Q: The target is a DUF6875 domain-containing protein from Nocardia stercoris: MSETIVGRRSGIRWIPISDIEGCPPNEHGSLESLRMWIESFLTQPNPDLGRTGNVCPFTGPALERGMLWVGCMRGHRADIDALRGIVRDEFDIYPTLPAGRDASTSVLRAIITVLPEDTDYRIIDDVHQEFKSRFVDRGTMLGQFYPGCPQPGLWNKEFRPLSAPLPMLAVRTMVPSDFPFLAERPEWIDAYLRKFGSQLSAHARAAVADHLAAKL

The starting design is a 72-residue minibinder: GLDYLLLIMSRIDLILQLLPPEERKEAIEEDFEKAYKVYSIEQVYKVMKGYFSEEEFEILWEMYKEFRKRNS

In silico complex, binder last:
Amino acid sequence: MSETIVGRRSGIRWIPISDIEGCPPNEHGSLESLRMWIESFLTQPNPDLGRTGNVCPFTGPALERGMLWVGCMRGHRADIDALRGIVRDEFDIYPTLPAGRDASTSVLRAIITVLPEDTDYRIIDDVHQEFKSRFVDRGTMLGQFYPGCPQPGLWNKEFRPLSAPLPMLAVRTMVPSDFPFLAERPEWIDAYLRKFGSQLSAHARAAVADHLAAKL
Amino acid sequence: GLDYLLLIMSRIDLILQLLPPEERKEAIEEDFEKAYKVYSIEQVYKVMKGYFSEEEFEILWEMYKEFRKRNS
């Protein structure tokens, strides 16, 4: 079963990660490198994480169920307008990705775009900063990855969970444990509480409220 | 599906991040009840073991087993 979704602004072809063998030869190397990184890093424990457990507990199940959609930008050095086009396409496409047999499988959906290796990492960070609030407002998360990305780990400030061998921009659903990434901006907190506030236990809701009050 | 159980684990993970150990039990057990109503003990074991660190899993699994005994 081969499915392809094409970005109207970027021209990028997104396919299920299971279909990489069928992609054009000039895309195969980048997409295979992405698959190897996911299998060797994201789905695995890491001694530097600052807790045991997998770096991303959702990615293994997502691979298993075919919920990872991957694509790459061909050519060289993406400029900021190219990255904006990619991110706008990801925003439009993410809610249209197949949700599986029931609504709970939509939690595993992700779309990942590999960028040209020579892309300036600062413009990746700029585009991430420009668009993060829009993705958060819809109950999703925009992520940036690239070699040496300095974003520290939540449990070990020396750990670099977003340092990846390829530059990438990714979208996934927001999950309850994302709260620490969202606690610094009122609009992000509001989006988090709209999505999860009624699902949290009374004690967990009080703890979120206390955490926010302490930051003021 | 087991995806909902993963979200329950993510809610428990949030509780571990925000509450001191002495305040966690009641909050965690509210989420255990949602898992207990829908999933077998084997399903919860497999998903919890895969989600949490070995140290965290050992603590949470003992709590879940005790929860189940009280609610069987």
């Amino acid at each position: 079963m081969s499915e392809t979704i094409v970005g109207r602004r970027s021209g990028i072809r997104w396919i299920p990660i299971s279909d990489i063998e069928g992609c054009p030869p000039n895309e195969h190397g980048s997409l295979e490198s992405l698959r190897m990184w996911i299998e060797s890093f994201l789905t695995q424990p890491n001694p530097d994480l600052g807790r045991t457990g997998n770096v991303c507990p959702f990615t293994g199940p997502a691979l298993e169920r075919g919920m990872l959609w991957v694509g790459c930008m061909r050519g060289h050095r993406a400029d900021i307008d190219a990255l904006r086009g990619i991110v706008r396409d990801e925003f439009d496409i993410y809610p249209t990705l197949p949700a599986g047999r029931d609504a709970s499988t939509s939690v595993l959906r992700a779309i990942i775009t590999v960028l040209p290796e020579d892309t300036d990492y600062r413009i990746i960070d700029d585009v991430h900063q420009e668009f993060k609030s829009r993705f958060v407002d819809r109950g999703t998360m925009l992520g940036q990855f690239y070699p040496g990305c300095p974003q520290p780990g939540l449990w070990n400030k020396e750990f670099r969970p977003l340092s990846a061998p390829l530059p990438m921009l990714a979208v996934r659903t927001m999950v309850p444990s994302d709260f620490p990434f969202l606690a610094e901006r009122p609009e992000w907190i509001d989006a988090y509480l709209r999505k999860f506030g009624s699902q949290l236990s009374a004690h967990a809701r009080a703890a979120v409220a206390d955490h926010l009050a302490a930051k003021l | 599906g087991l995806d909902y159980l993963l979200l329950i684990m993510s809610r428990i993970d949030l509780i571990l991040q925000l509450l001191p150990p002495e305040e966690r039990k009641e909050a965690i057990e509210e989420d255990f009840e949602k898992a207990y109503k829908v999933y077998s003990i084997e399903q919860v074991y497999k998903v919890m073991k895969g989600y949490f660190s070995e140290e965290e899993f050992e603590i949470l699994w003992e709590m879940y087993k005790e929860f189940r005994k009280r609610n069987s």

How does it sit?

A: Its first helix runs across target Phe58, Pro61, Val107, Pro176, Phe179 and Leu200, with binder Ser10 hydrogen-bonding to target Ser177. Binder Asp3 forms a salt bridge with target Arg65, as do binder Asp13 and Glu56 with target Arg51. The second helix rests against target His203. All structures and outcomes here are computed predictions, untested by experiment.

Q: Is Leu14→Phe, in the binder's first helix, an upgrade?

A: No, a predicted downgrade. Leucine lies against target Phe179 and Leu200, and the ring also reaches Pro176, Tyr192 and Val208. Extra contact does not help, perhaps because the ring crowds this hydrophobic pocket.

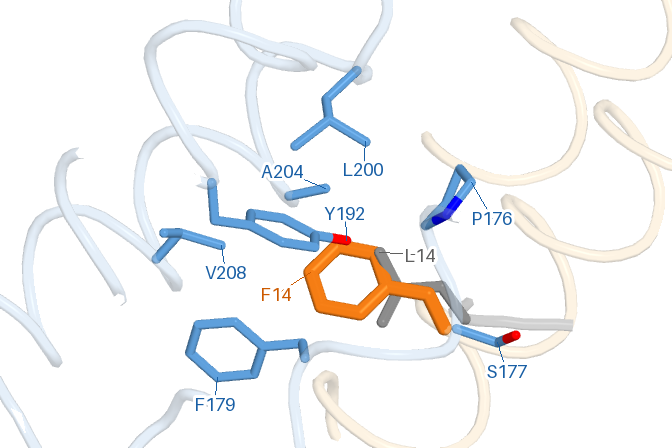
Leu14→Phe near target Phe179 and Leu200, with the old side chain gray, the new orange and target residues blue. Each close-up shows one of several predicted models, with close polar atoms joined by dashes; the text counts only contacts that most of the models share.

Q: Is Leu18→Ile expected to keep, gain or lose binding?

A: Likely to gain, and it enters the working design. Both side chains meet target Phe179 and Ala207, while binder Glu23 newly touches target His203. Isoleucine's branching may fit better, but the contacts leave the reason unclear.

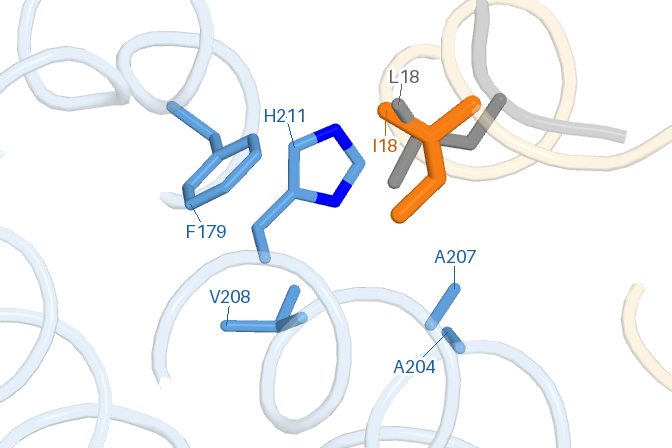
Leu18→Ile beside target Phe179 and Ala207.

Q: If the binder carried Arg11→Phe, would binding get stronger?

A: Yes, it is predicted to, so the working design takes it. Phenylalanine keeps arginine's contacts with target Pro176, Gln199 and Leu200 and adds Phe196. This largely nonpolar patch probably suits a ring better than a flexible, charged chain.

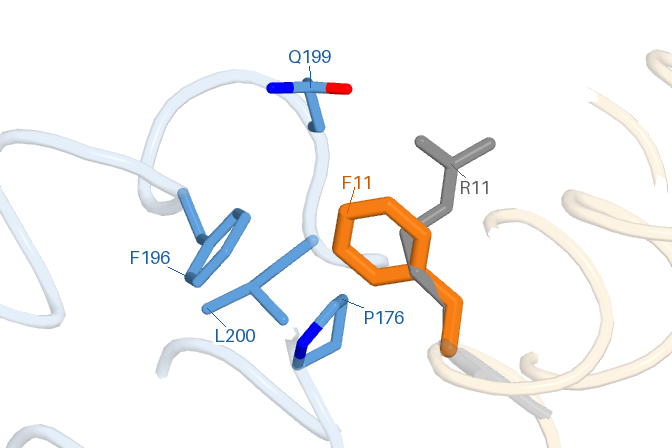
Arg11→Phe among target Pro176, Phe196, Gln199 and Leu200.

Q: Is predicted binding worse or better with Asp13→Gln?

A: Neither, so aspartate stays. Glutamine gives up the salt bridge to target Arg51, still touches Ser177 and reaches Trp155. That bridge appears replaceable.

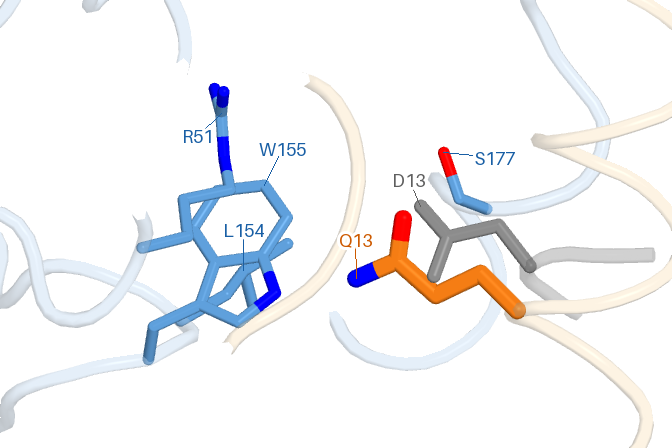
Asp13→Gln near target Arg51, Trp155 and Ser177.

Q: Is Tyr4→Val an upgrade?

A: No, more of a sidegrade in the predictions, and it is set aside. Tyrosine only grazes target Ser104 and valine finds no lasting partner, so little seems at stake.

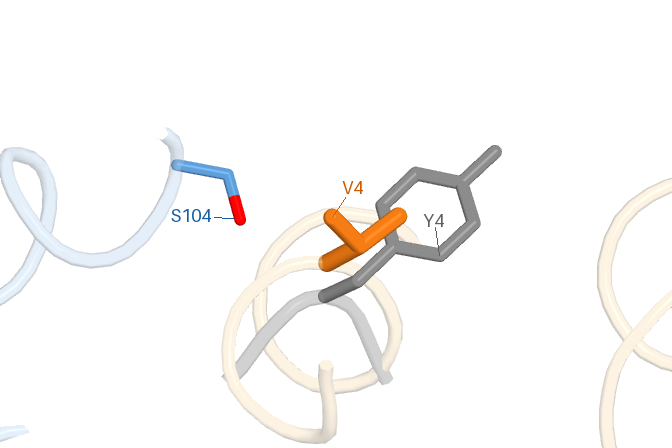
Tyr4→Val near target Ser104.

Q: Should Ser53→Glu, in a binder loop, keep, gain or lose binding?

A: Likely to keep it, so serine remains. Contact shifts from target Arg51 to Thr52, and binder Glu54 loses its backbone hydrogen bond to that threonine. The added charge forms no salt bridge.

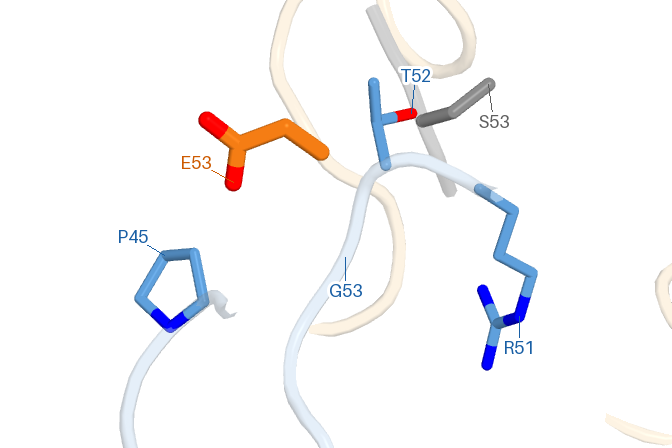
Ser53→Glu beside target Arg51 and Thr52.

Q: Would Gly50→Thr, in the binder's third helix, strengthen binding?

A: No, predicted binding stays about the same, and glycine is retained. Glycine brushes target Asn54, and threonine brushes Gly53 too, probably too lightly to matter.

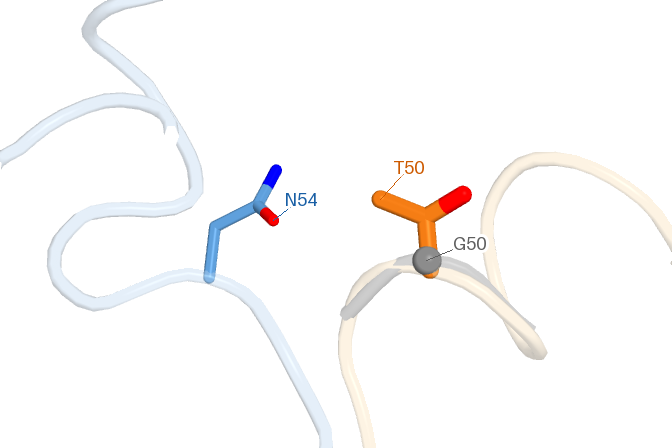
Gly50→Thr near target Asn54.

Q: Is binding worse or better with Leu19→Met, Ala27→His and Phe52→Trp together?

A: Far worse, by prediction, so all are dropped. Methionine trades leucine's packing against target His203 and Ala204 for a glancing touch on His203. Histidine gains contact with that same residue, while tryptophan loses phenylalanine's faint contact with target Arg51 and Gly53. Looser packing at position 19 may contribute, but no change is isolated.

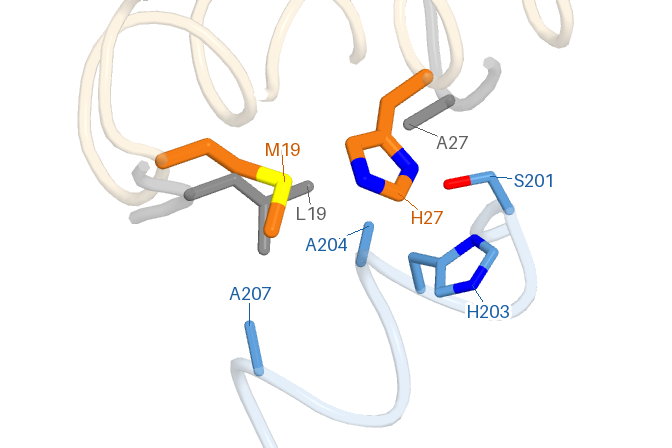
Leu19→Met and Ala27→His around target Ser201, His203 and Ala204.

Q: Is combining Asp3→Glu, Phe11→Gln and Leu19→Ala an upgrade?

A: No, a large predicted downgrade, and it is discarded. Glutamate keeps the bridge to target Arg65 but sits near the like-charged Asp102. Glutamine hydrogen-bonds to the backbone of target Ser201 yet abandons Pro176, Phe196 and Gln199, and alanine lets go of His203 and Ala204. Lost hydrophobic packing is a plausible cause, though the blame cannot be divided.

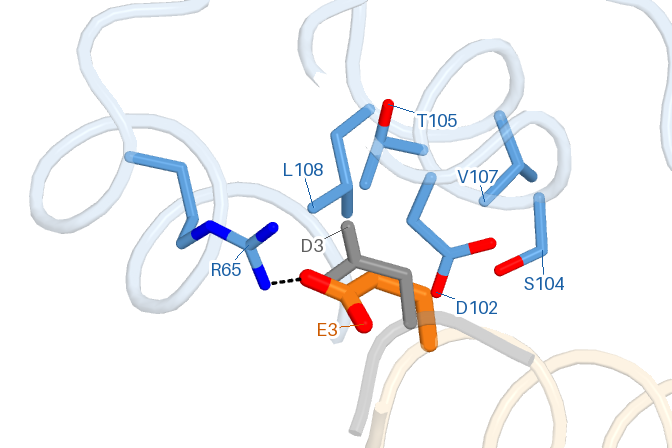
Asp3→Glu near target Arg65, Asp102 and Val107.

Q: With Ser10→Asp, Asp13→Glu and Glu54→Gln, is binding expected to hold, rise or fall?

A: Likely to hold, leaving the working design as it is. Aspartate preserves serine's hydrogen bonds to target Ser177. Binder Glu13 hydrogen-bonds to target Trp155, while the salt bridges to Arg51 disappear and binder Gln54 loses the backbone bond to target Thr52. Gains and losses may cancel.

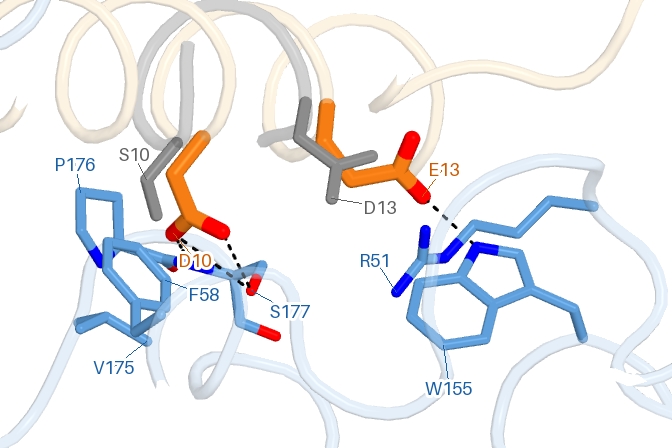
Ser10→Asp and Asp13→Glu near target Arg51, Trp155 and Ser177.

Q: If the binder carried Ser53→Asn, would binding get stronger?

A: No, it is expected to stay about level, so serine remains. Asparagine keeps the contact with target Arg51 and adds Thr52. This loop position seems tolerant of different polar residues.

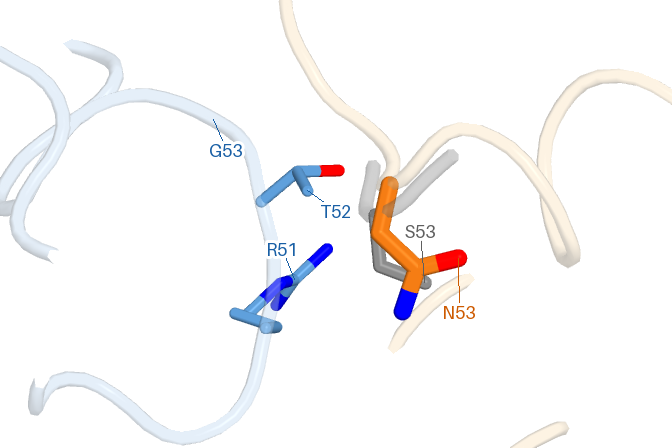
Ser53→Asn beside target Arg51 and Thr52.

Q: Is binding worse or better with Leu6→Phe, Ser10→Ala and Tyr51→Phe?

A: Much worse in the model, and none is kept. Binder Phe6 leaves target Phe58 for Arg65 and Leu108, retaining Pro61. Binder Phe51 meets target Pro57 and Phe58 just as tyrosine does. Alanine cannot make serine's hydrogen bonds to target Ser177, which makes it a suspect, although the changes come together.

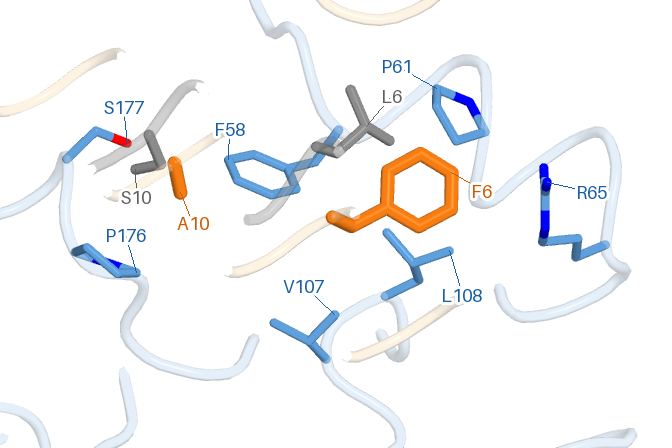
Leu6→Phe and Ser10→Ala near target Phe58, Pro61 and Ser177.

Q: Is the combination of Leu6→Trp, Leu7→Glu and Leu19→Ile an upgrade?

A: Yes, a predicted upgrade, and it becomes the working design. Tryptophan leaves target Phe58 and spans Pro61, Arg65, Val107 and Leu108. Glutamate only skims target Pro176, where leucine sits firmly, and isoleucine keeps His203 while exchanging Ala204 for Ala207. Binder Leu2 and Asp3 also gain backbone hydrogen bonds with target Ser104, and Asp3 bonds to the backbone of Ser106. The helix tip may be better seated, but the credit belongs to the set.

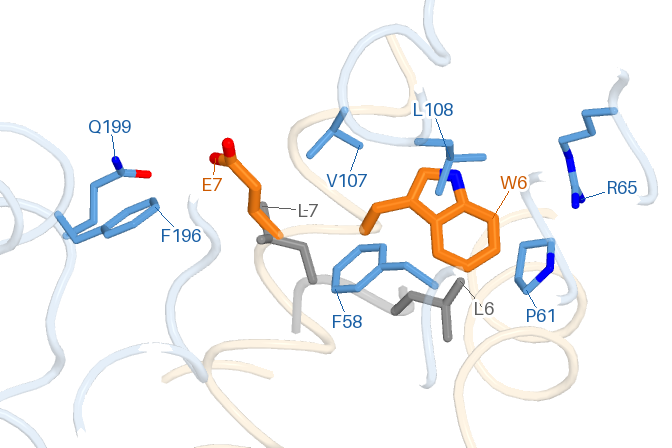
Leu6→Trp and Leu7→Glu near target Pro61, Arg65, Val107 and Leu108.

Q: Is Ile15→Ala expected to keep, gain or lose binding?

A: Likely to keep it, and isoleucine stays. It has only a faint contact with target Ala204, so alanine, with no steady contact, apparently gives up little.

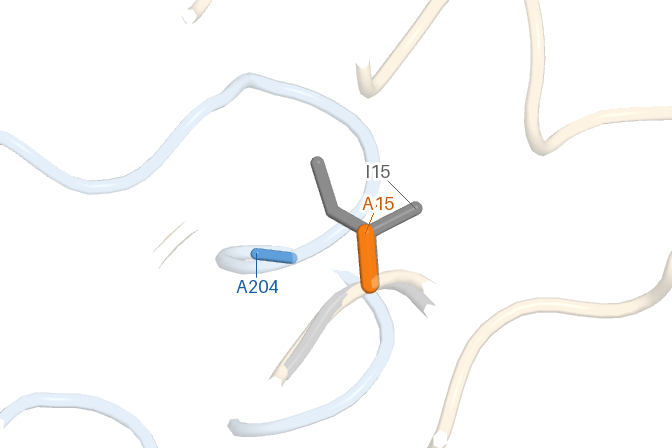
Ile15→Ala near target Ala204.

Q: Would binding strengthen with Trp6→Tyr?

A: No, it is predicted to weaken instead, so tryptophan stays. Tyrosine picks up target Phe58 but loses Arg65 and Val107, and the helix tip's bonds to Ser104 and Ser106 vanish. The larger ring system probably fills this surface better and helps position the tip.

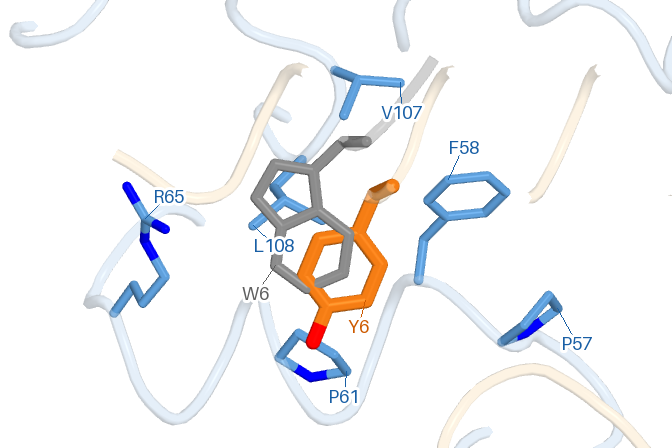
Trp6→Tyr among target Phe58, Pro61, Arg65 and Val107.

Q: Is predicted binding worse or better with Tyr4→Met?

A: Essentially unchanged, and tyrosine is retained. Here it just brushes target Gln199, and methionine, like valine, makes no stable contact.

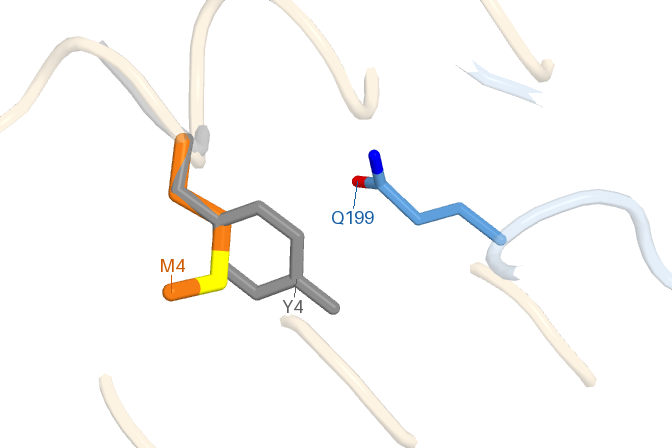
Tyr4→Met near target Gln199.

Q: Is Ser10→Leu an upgrade?

A: No, a large predicted downgrade, and serine stays. Leucine adds contact with target Val107 and Val175 but forfeits the hydrogen bonds to Ser177, and the helix tip loses its bonds to Ser104 and Ser106. Candidates with alanine or leucine here fare badly while the one with aspartate holds level, suggesting that hydrogen bonding matters more than added packing.

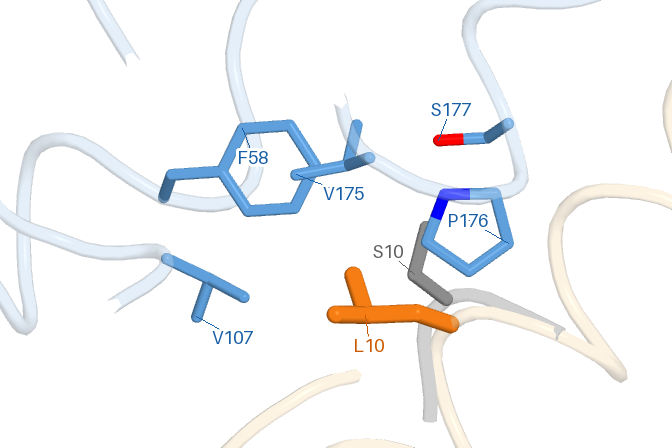
Ser10→Leu near target Phe58, Pro176 and Ser177.

Q: Which design comes out best overall?

A: The one carrying Leu6→Trp, Leu7→Glu, Arg11→Phe, Leu18→Ile and Leu19→Ile. It is predicted to bind far better than the start, with a confidently modelled interface.

Its sequence is: GLDYLWEIMSFIDLILQIIPPEERKEAIEEDFEKAYKVYSIEQVYKVMKGYFSEEEFEILWEMYKEFRKRNS

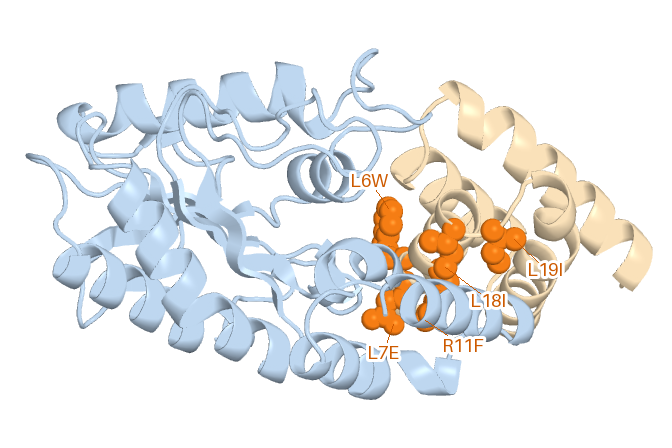
The final complex, with the target pale blue, the binder pale orange and side chains that differ from the start as orange spheres.

Q: What does this target want from a binder?

A: The predictions favor a first helix with well-fitted hydrophobic side chains around a polar anchor. That anchor is binder position 10, where serine hydrogen-bonds to target Ser177. Position 6 prefers tryptophan to tyrosine against target Pro61, Arg65, Val107 and Leu108, and position 11 prefers phenylalanine to arginine beside target Phe196 and Leu200. Leucine suits position 14, against target Phe179, and isoleucine suits position 18, against target Ala207. A branched hydrophobic residue at 19 seems to fit target His203, though that rests on combined changes.

Binder positions 4, 13, 15, 50 and 53 tolerate the substitutions tried without benefit. The predictions argue against a nonpolar side chain at 10, phenylalanine at 14 and, less certainly, giving up hydrophobic packing at 11 and 19.